# Tuning an antibody Fv against a gammaproteobacterial recombinase

The target is a recombinase from Gammaproteobacteria, possibly a single domain of it. The site in question combines several helical patches with the loops beside them.

Target sequence: MNKADKARFDALTDQGCIVCRLVLSVWTPPDIHHLRSGVGMGQRSGHERTIPLCHTHHQGQWGIHAMGTRAWEAHFGYSEERLLTITNALLRGEQCEA

Starting Fv, heavy and light variable domains: VH: QVQLKESGPGLVAPSQSLSITCTVSGFSLTRYGVNWVRQPPGKGLEWLGMITGSGRTFYNSALKSRLSISKDNSKSQVFLKMNSLHTDDTARYYCARVKGPELDYWGQGTTLTVSS VL: DIQMTQSPASLSASVGETVTITCRASGNILSYLAWYQQKQGKSPQLLVYYASELADGVPSRFSGSGSGTQYSLKINSLQPEDFGSYYCQHIGSGPRTFGGGTKLEIK

Predicted starting complex, target first:
């Protein structure tokens, strides 16, 4: 993992879970989730296609890995791609308050 | 480790103002939010409001006109202020940390009595 | 604001029994619901979050379930330390209202 990737992951950690931020207006310690859209089974997207998700929204019972991408997006009202767009905007210093 | 402790005046006359301080340790107020909750004697829990890590505030709509929540990150303190007190405001007042949406750590609470 | 209707308001049960407490939301809360236990004279303690996730250190005899507007807390094989008050709370967006509480007393 290069310097740019580590800097991205550190910034995502500081940002907190993007679902908790947008839906609930709270900060929650996140994991780094590699987007599943556009990749095959068992494969991983690149480090630039990552979003911060807390355990509950990532791997827990209501997480994207437990529910599957389509059901999860329908449940929370955000696509992975939309969340990636918002995440990247926040990294550039565009405002989205938690 | 994570601790929250409320301190307040104990007894206040009707129509006066309340100020309660929540002092926290073991976590940063720049990330974690804090909720205020009260409980009248023998009754249930009532959510009052929240301040986020970034300083945004949210209030119980029925009490919003009388409530103000603020904080001082460098002193690790969160403040609850309530104006125009009634005897119905007699309660135990708690602060609690927000991790995710849930309240994972609570203070012991401090009792406010509103009496003439 | 979302209203949380909790029932029953009080419940008597014996050690070893199984009890269920229910909580109804006035609108869909998308499983953003927590359960708290409060023993007399103590602060509330988190039991369950996101409707069904057990908080750390909570015994497996506690379980939460439900979705949409209907939620339940089940306590299997009641122990003496389980008597006290229980509250649900909406923990989603908007005001984070509590249910009215359930007092669980020893029969």
């Amino acid at each position: 993992m290069n310097k740019a990737d580590k800097a991205r992951f550190d910034a995502l950690t500081d940002q907190g879970c993007i679902v908790c931020r947008l839906v609930l207006s709270v900060w929650t310690p996140p994991d780094i989730h590699h987007l599943r859209s556009g990749v095959g089974m068992g494969q991983r997207s690149g480090h630039e296609r990552t979003i911060p998700l807390c355990h509950t929204h990532h791997q827990g019972q209501w997480g994207i890995h437990a529910m599957g991408t389509r059901a999860w997006e329908a449940h929370f009202g955000y696509s992975e791609e939309r969340l990636l767009t918002i995440t990247n905007a926040l990294l550039r210093g565009e405002q989205c308050e938690a | 480790q994570v601790q929250l402790k409320e301190s307040g005046p104990g007894l206040v006359a009707p129509s006066q103002s309340l100020s309660i301080t929540c002092t926290v340790s073991g976590f940063s107020l720049t990330r974690y939010g804090v909720n205020w909750v009260r409980q009248p004697p023998g009754k249930g829990l009532e959510w009052l409001g929240m301040i986020t890590g970034s300083g945004r505030t949210f209030y119980n709509s029925a009490l919003k006109s009388r409530l103000s929540i603020s904080k001082d990150n460098s002193k690790s303190q969160v403040f609850l202020k309530m104006n125009s007190l009634h005897t119905d405001d007699t309660a135990r007042y708690y602060c609690a940390r927000v991790k995710g949406p849930e309240l994972d750590y609570w203070g012991q609470g401090t009792t406010l009595t509103v009496s003439s | 604001d979302i209203q949380m209707t909790q029932s029953p308001a009080s419940l008597s049960a014996s050690v070893g029994e199984t009890v269920t407490i229910t909580c109804r939301a006035s609108g869909n809360i998308l499983s953003y619901l927590a359960w708290y236990q409060q023993k007399q004279g103590k602060s509330p303690q988190l039991l369950v979050y996101y409707a069904s996730e057990l908080a750390d250190g909570v015994p497996s005899r506690f379980s939460g379930s439900g979705s949409g507007t209907q939620y339940s807390l089940k306590i299997n094989s009641l122990q003496p330390e389980d008597f006290g008050s229980y509250y649900c709370q909406h923990i989603g967006s908007g005001p984070r209202t509590f249910g009215g509480g359930t007092k669980l007393e020893i029969k």

Numbering runs sequentially along each chain and follows no antibody scheme. The target's helices contribute Thr13, Asp14, Val19, Val23, Leu24, His55 through His57, His75 and Phe76 to the site, and its loops add Ser25 through Pro29 and Gly60 through Trp62. All structures and outcomes here are computed rather than measured.

## 1. Heavy-chain Gly33 to Ala; light-chain Tyr49 to Arg, Tyr50 to Asp and Ser52 to Asp

When these substitutions are applied to the starting design, binding is predicted to strengthen, and all four are carried forward.

Light-chain Tyr49, a framework residue, only grazes target Thr56, whereas Arg hydrogen-bonds to it. In CDR-L2, Asp50 gives up the tyrosine's packing against target His57, but keeps the packing on Thr56 and a backbone hydrogen bond with Trp62, and adds a hydrogen bond to Thr56. Light-chain Asp52 loses the serine's bond to target Gln61, while heavy-chain Ala33 in CDR-H1 just reaches target Val26.

Elsewhere, light-chain Glu53 switches from the target's Gln61 backbone to His55. Heavy-chain Gly100 and light-chain Arg96 lose hydrogen bonds to target Thr28 and Leu24, respectively. Polar partners for the Thr56 hydroxyl may outweigh these losses, but no single substitution can take the credit.

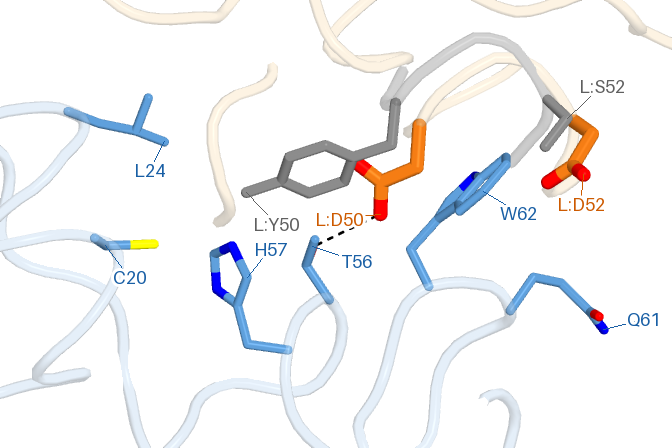
Light-chain Tyr50 to Asp and Ser52 to Asp, with old side chains in gray, new ones in orange, and target residues including Thr56, His57, Gln61 and Trp62 in blue. In every panel, a dashed line is a polar contact in that particular model; the discussion ignores those that don't recur across predictions.

## 2. Light-chain Ser31 to Ala

With this substitution, modelled binding improves, and Ala31 joins the best design so far.

Both side chains at this CDR-L1 position rest against target Trp62, and a methyl group probably suits the indole ring better than a hydroxyl does. New hydrogen bonds also appear nearby, from the light-chain Leu30 backbone to target His75 and from light-chain Asp52 to target Trp62.

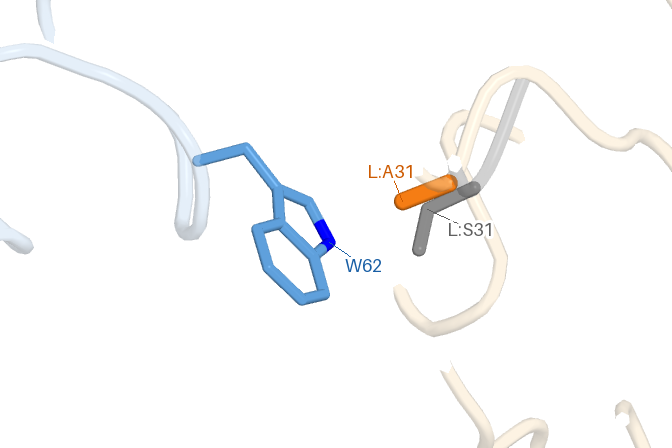
Light-chain Ser31 to Ala beside target Trp62.

## 3. Heavy-chain Lys99 to Gly

Changing Lys99 to Gly makes for a better predicted binder, so the glycine is kept too.

Before and after, this CDR-H3 residue only brushes target Trp27, Thr28 and Pro29, so the contacts do not explain the gain. Glycine may allow a loop conformation that residues with side chains find awkward.

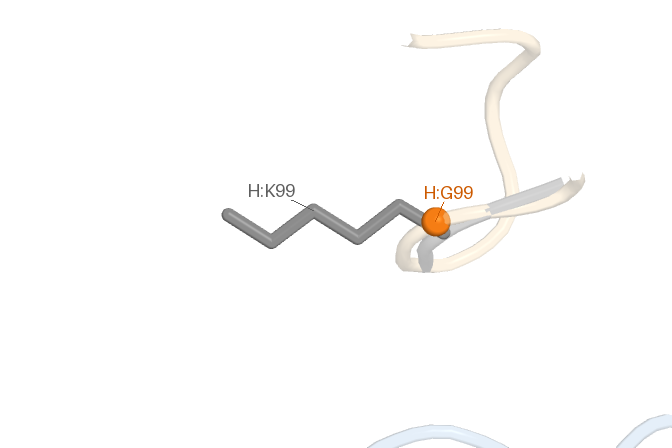
Heavy-chain Lys99 to Gly, with no target residue near enough to be drawn.

## 4. Heavy-chain Tyr32 to Ile; light-chain Arg49 to Thr, Ala51 to Leu and Ser93 to Glu

Predicted affinity for this mutant is badly compromised, and it is set aside.

Light-chain Thr49 lacks the arginine's reach and loses the bond to target Thr56. In CDR-L3, Ser93 packs against target Val23 and hydrogen-bonds to its backbone, while Glu merely skims Val23 and Leu24, a poor setting for a charge. Heavy-chain Ile32 still lies against target Trp27, and light-chain Leu51 gains packing on target Trp62. The lost hydrogen bonds are plausible causes, though neither is tested alone.

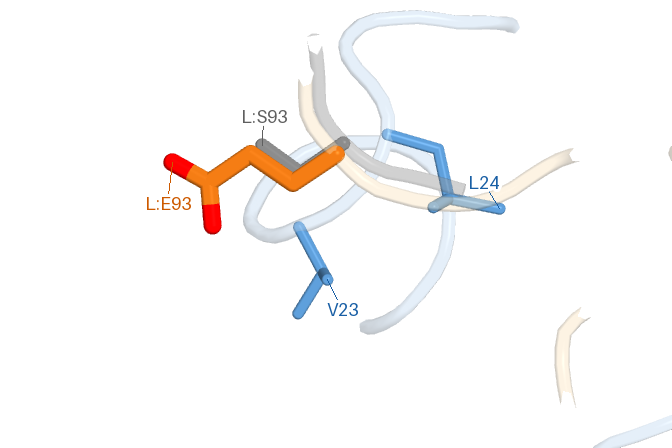
Light-chain Ser93 to Glu near target Val23 and Leu24.

## 5. Heavy-chain Gly99 to Lys and Pro101 to Ser; light-chain Ala31 to Ser and Asp50 to Tyr

By the model's reckoning, this mutant binds far more weakly than the best design so far, and it is dropped.

It cannot be placed reliably on the target, so its new contacts are unknown. Three substitutions restore starting residues, and the other removes the CDR-H3 proline that sits against target Leu24. Serine there could cost both nonpolar contact and loop rigidity, but that cannot be separated from the reversions.

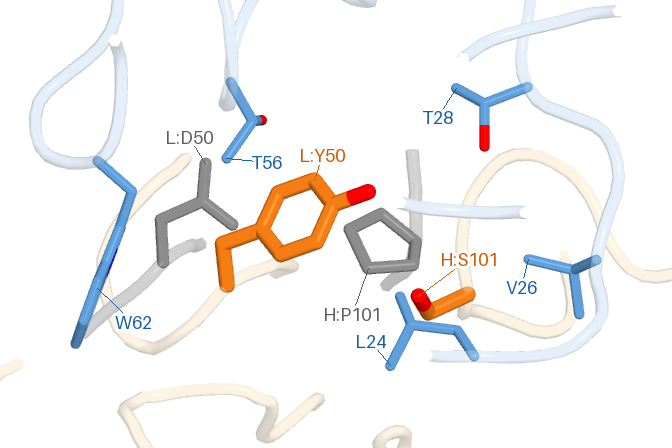
Light-chain Asp50 to Tyr and heavy-chain Pro101 to Ser, with target Leu24, Val26, Thr28, Thr56 and Trp62.

## 6. Heavy-chain Arg31 to Lys; light-chain Ala51 to Arg, Asp52 to Gly and Ser93 to Gln

When these four go in, binding is expected to weaken, and none is retained.

In CDR-H1, Lys31 preserves the arginine's salt bridge to target Asp14 and its packing on Trp27. Light-chain Arg51 leans on target Trp62, but Gly52 beside it loses the hydrogen bond to that tryptophan. Light-chain Gln93 gives up the serine's hold on target Val23. Since the salt bridge survives, the light-chain losses look the likelier explanation.

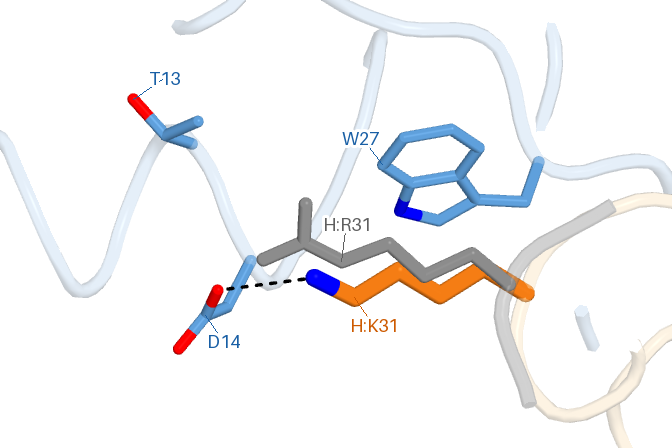
Heavy-chain Arg31 to Lys with target Thr13, Asp14 and Trp27.

## 7. Light-chain Ile91 to Val

With Ile91 changed to Val, computed binding holds about steady, and the isoleucine stays.

Either side chain at this CDR-L3 position makes only glancing contact with target Leu24, so the extra carbon of isoleucine appears to contribute little.

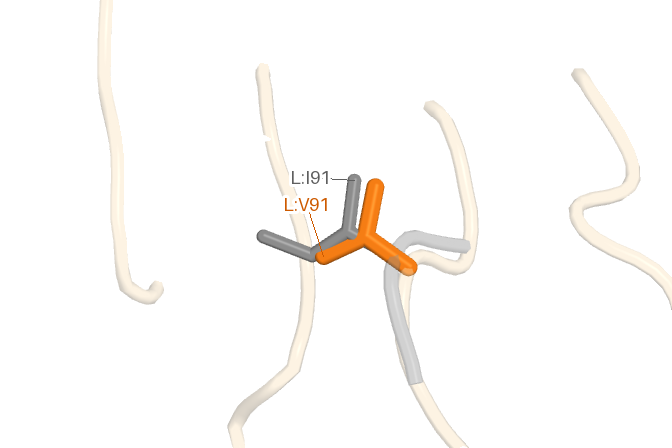
Light-chain Ile91 to Val, with no target residue near enough to be drawn.

## 8. Heavy-chain Gly100 to Arg

Against this target, Gly100 to Arg makes for a far worse binder in the prediction, so the glycine remains.

In the best design so far, this CDR-H3 residue forms a backbone hydrogen bond with target Thr56. Arginine lies against target His55 instead, and light-chain Leu30, Arg49 and Glu53 lose their hydrogen bonds to target His75, Thr56 and His55, respectively. The added bulk seems to disturb the light chain's whole polar network.

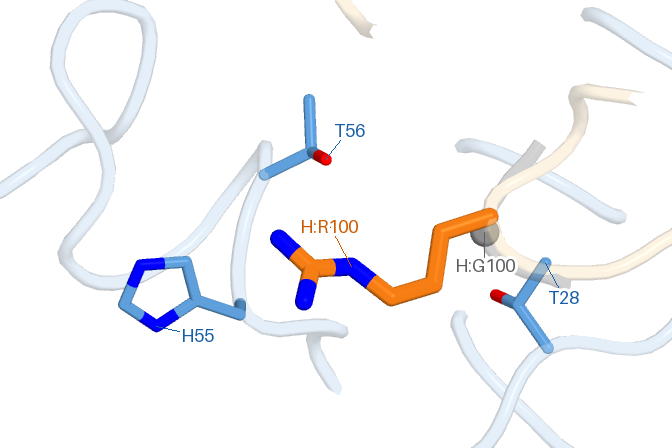
Heavy-chain Gly100 to Arg with target Thr28, His55 and Thr56.

## 9. Light-chain Arg96 to Pro

Modelled affinity for Arg96 to Pro falls sharply, and the mutant is discarded.

This CDR-L3 arginine hardly touches target Val26, yet the proline mutant has no trustworthy docked position. Direct contact does not account for that. Proline restricts the backbone and removes an amide hydrogen, so it may distort the loop or its fit against the heavy chain.

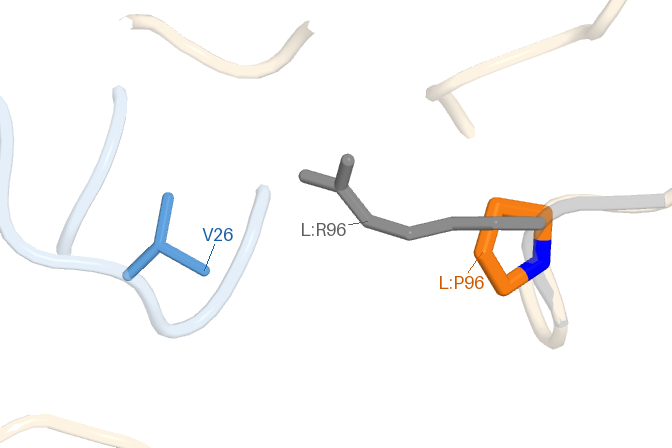
Light-chain Arg96 to Pro, overlaid on the earlier design's pose near target Val26.

## 10. Light-chain Tyr32 to Val

The model rates the Tyr32 to Val mutant a much weaker binder than the best design so far, so the tyrosine stays.

This CDR-L1 ring nestles against target Leu24, His57 and Phe76, and the residue also hydrogen-bonds to His57. With valine, no dependable binding mode emerges. A short, branched side chain probably cannot span this largely nonpolar patch, and it has no hydroxyl to offer the histidine.

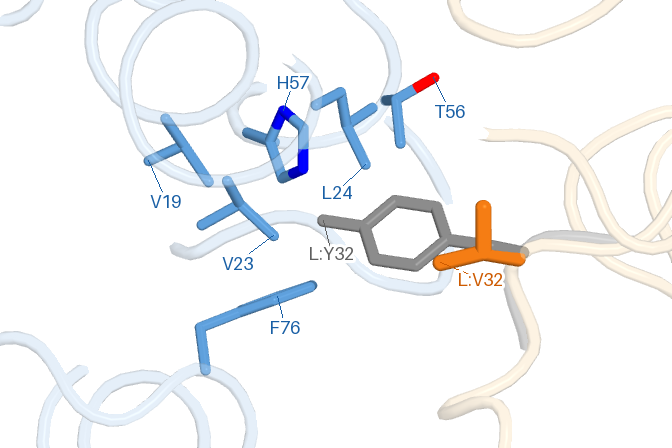
Light-chain Tyr32 to Val, overlaid on the earlier design's pose among target residues including Leu24, His57 and Phe76.

## 11. Heavy-chain Tyr32 to Thr and Phe58 to Tyr; light-chain Ala31 to Lys and Tyr32 to Phe

When these substitutions are combined, predicted binding weakens greatly, and none is carried forward.

The mutant's placement is uncertain, leaving only the old contacts to go on. Heavy-chain Tyr32 and Phe58 normally lie against target Trp27 and Ser25, respectively. On the light chain, Lys31 puts a long, charged group where a methyl meets target Trp62, and Phe32 keeps the ring but drops the hydroxyl near target His57. Any of these changes could contribute, so this does not prove the hydroxyl essential.

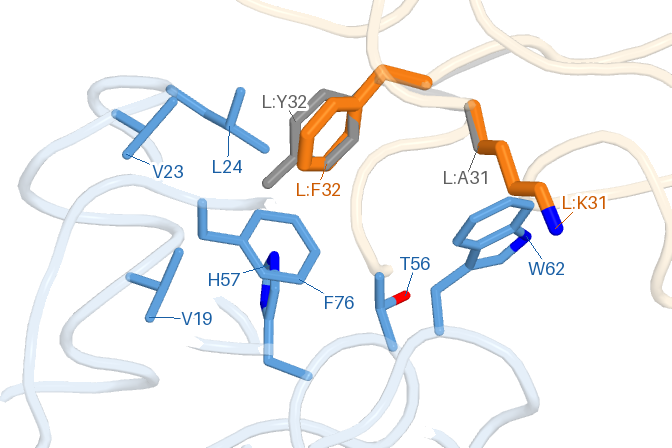
Light-chain Tyr32 to Phe and Ala31 to Lys, overlaid on the earlier design's pose with target residues including Leu24, His57, Trp62 and Phe76.

## 12. Heavy-chain Gly99 to Gln and Pro101 to Asn; light-chain Asp50 to Leu and Ser93 to Leu

With this set, computed binding drops steeply, and the best design so far is unchanged.

No reliable complex is predicted. Leucine side chains cannot hydrogen-bond to target Thr56 or the Val23 backbone, the partners of light-chain Asp50 and Ser93. CDR-H3 also loses Gly99 and the proline that meets target Leu24, so the damage may have several sources.

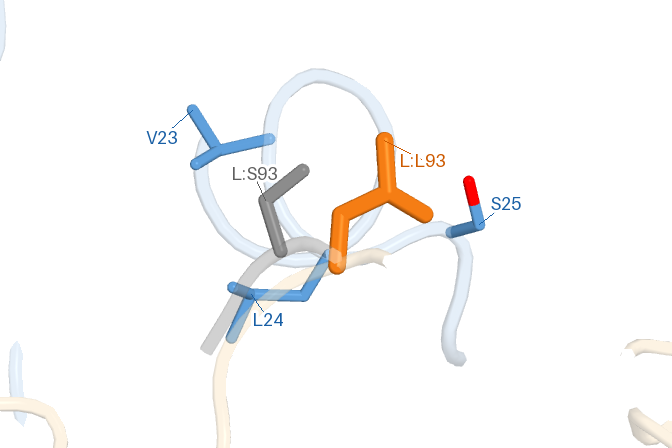
Light-chain Ser93 to Leu, overlaid on the earlier design's pose beside target Val23, Leu24 and Ser25.

## 13. Heavy-chain Tyr32 to Lys and Gly99 to Thr; light-chain Leu30 to Ile and Ala51 to Ser

Together these make for a far poorer predicted binder, which is not kept.

Its position on the target is unresolved. Heavy-chain Lys32 removes an aromatic partner of target Trp27, and Thr99 may constrain CDR-H3. The light-chain substitutions look milder, although Leu30 contacts target His75 and Ala51 borders target Trp62, so neither can be cleared.

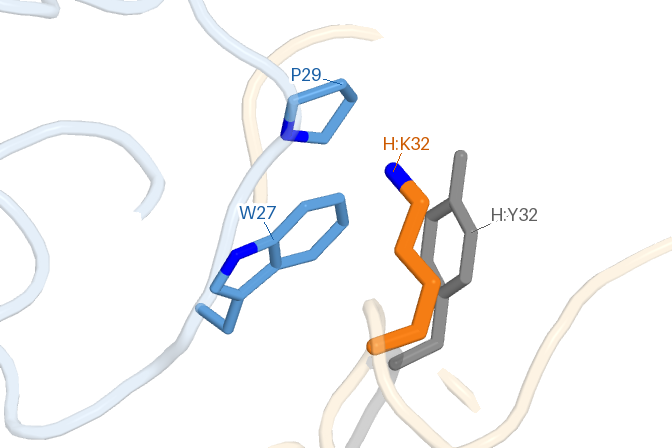
Heavy-chain Tyr32 to Lys with target Trp27 and Pro29.

## 14. Heavy-chain Gly99 to Asn

Expected affinity for Gly99 to Asn is lower, so glycine is retained.

Glycine lightly touches target Trp27, Thr28 and Pro29, while asparagine grazes only Pro29. Light-chain Ser93 also stops packing against target Val23. Both Lys and Asn now trail Gly in single substitutions, which suggests that CDR-H3 sits best without a side chain here.

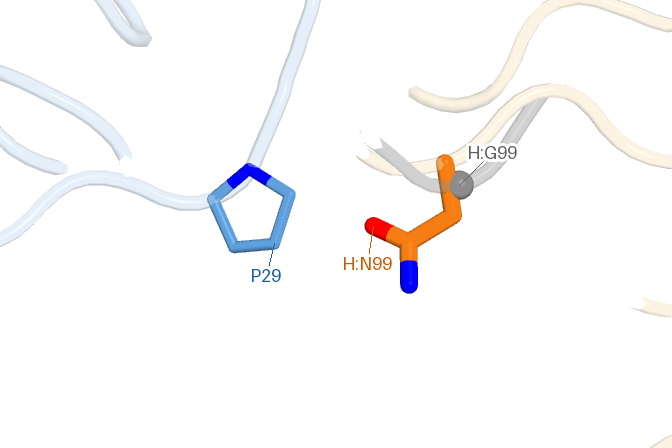
Heavy-chain Gly99 to Asn near target Pro29.

## 15. Heavy-chain Phe58 to Leu and Gly99 to Leu; light-chain Asp50 to Arg and Gly92 to Ser

As modelled, this mutant is a far weaker binder than the best design so far, and it is left behind.

The prediction settles on no convincing arrangement. Light-chain Arg50 reverses the charge at a contact with target Thr56 and adds bulk next to light-chain Arg49, which could disrupt their hydrogen bonding. Heavy-chain Leu58 removes the ring at target Ser25, and both CDR3 loops lose a glycine. These effects cannot be disentangled.

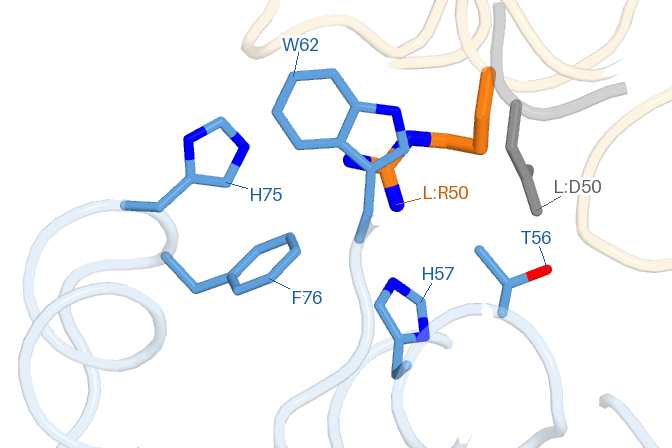
Light-chain Asp50 to Arg with target Thr56, His57, Trp62, His75 and Phe76.

## The resulting design and what the target wants

The best design overall is mutant 3, predicted to bind far better than the start and with a confidently modelled interface. It carries heavy-chain Ala33 and Gly99 with light-chain Ala31, Arg49, Asp50 and Asp52.

Final sequence: VH: QVQLKESGPGLVAPSQSLSITCTVSGFSLTRYAVNWVRQPPGKGLEWLGMITGSGRTFYNSALKSRLSISKDNSKSQVFLKMNSLHTDDTARYYCARVGGPELDYWGQGTTLTVSS VL: DIQMTQSPASLSASVGETVTITCRASGNILAYLAWYQQKQGKSPQLLVRDADELADGVPSRFSGSGSGTQYSLKINSLQPEDFGSYYCQHIGSGPRTFGGGTKLEIK

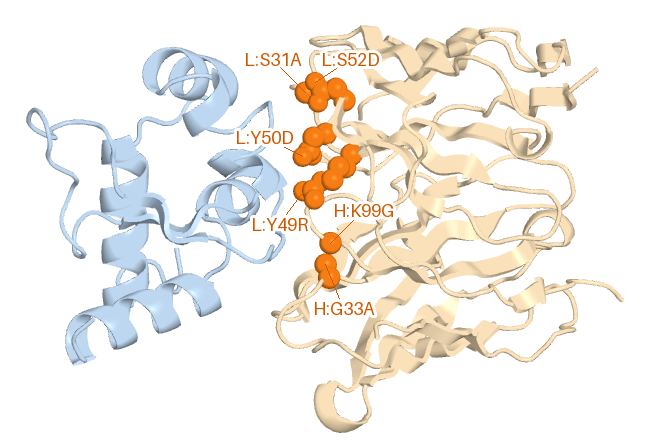
The whole final complex, with the target in pale blue, the binder in pale orange and side chains that differ from the start as orange spheres.

On the light chain, the predictions favor Tyr32 across target Leu24, His57 and Phe76, and a small nonpolar Ala31 against target Trp62. They also favor a polar set, Arg49, Asp50, Asp52 and Glu53, bonding to target His55, Thr56 and Trp62, although those residues are never tested singly. Light-chain Leu30 covers target His75, and the small, polar light-chain Ser93 meets the target's Val23 backbone.

On the heavy chain, the favored design has a positive residue at 31 for target Asp14. Its Tyr32, Met50, Phe58, Val98 and Pro101 provide aromatic and nonpolar packing along target Leu24 through Trp27. Glycine is preferred at heavy-chain 99 and 100.

The clearest things to avoid, by these predictions, are larger residues at those two glycines, a short aliphatic residue at light-chain 32, and proline at light-chain 96. Positions that scarcely touch the target can still matter, probably because they shape the loops that do.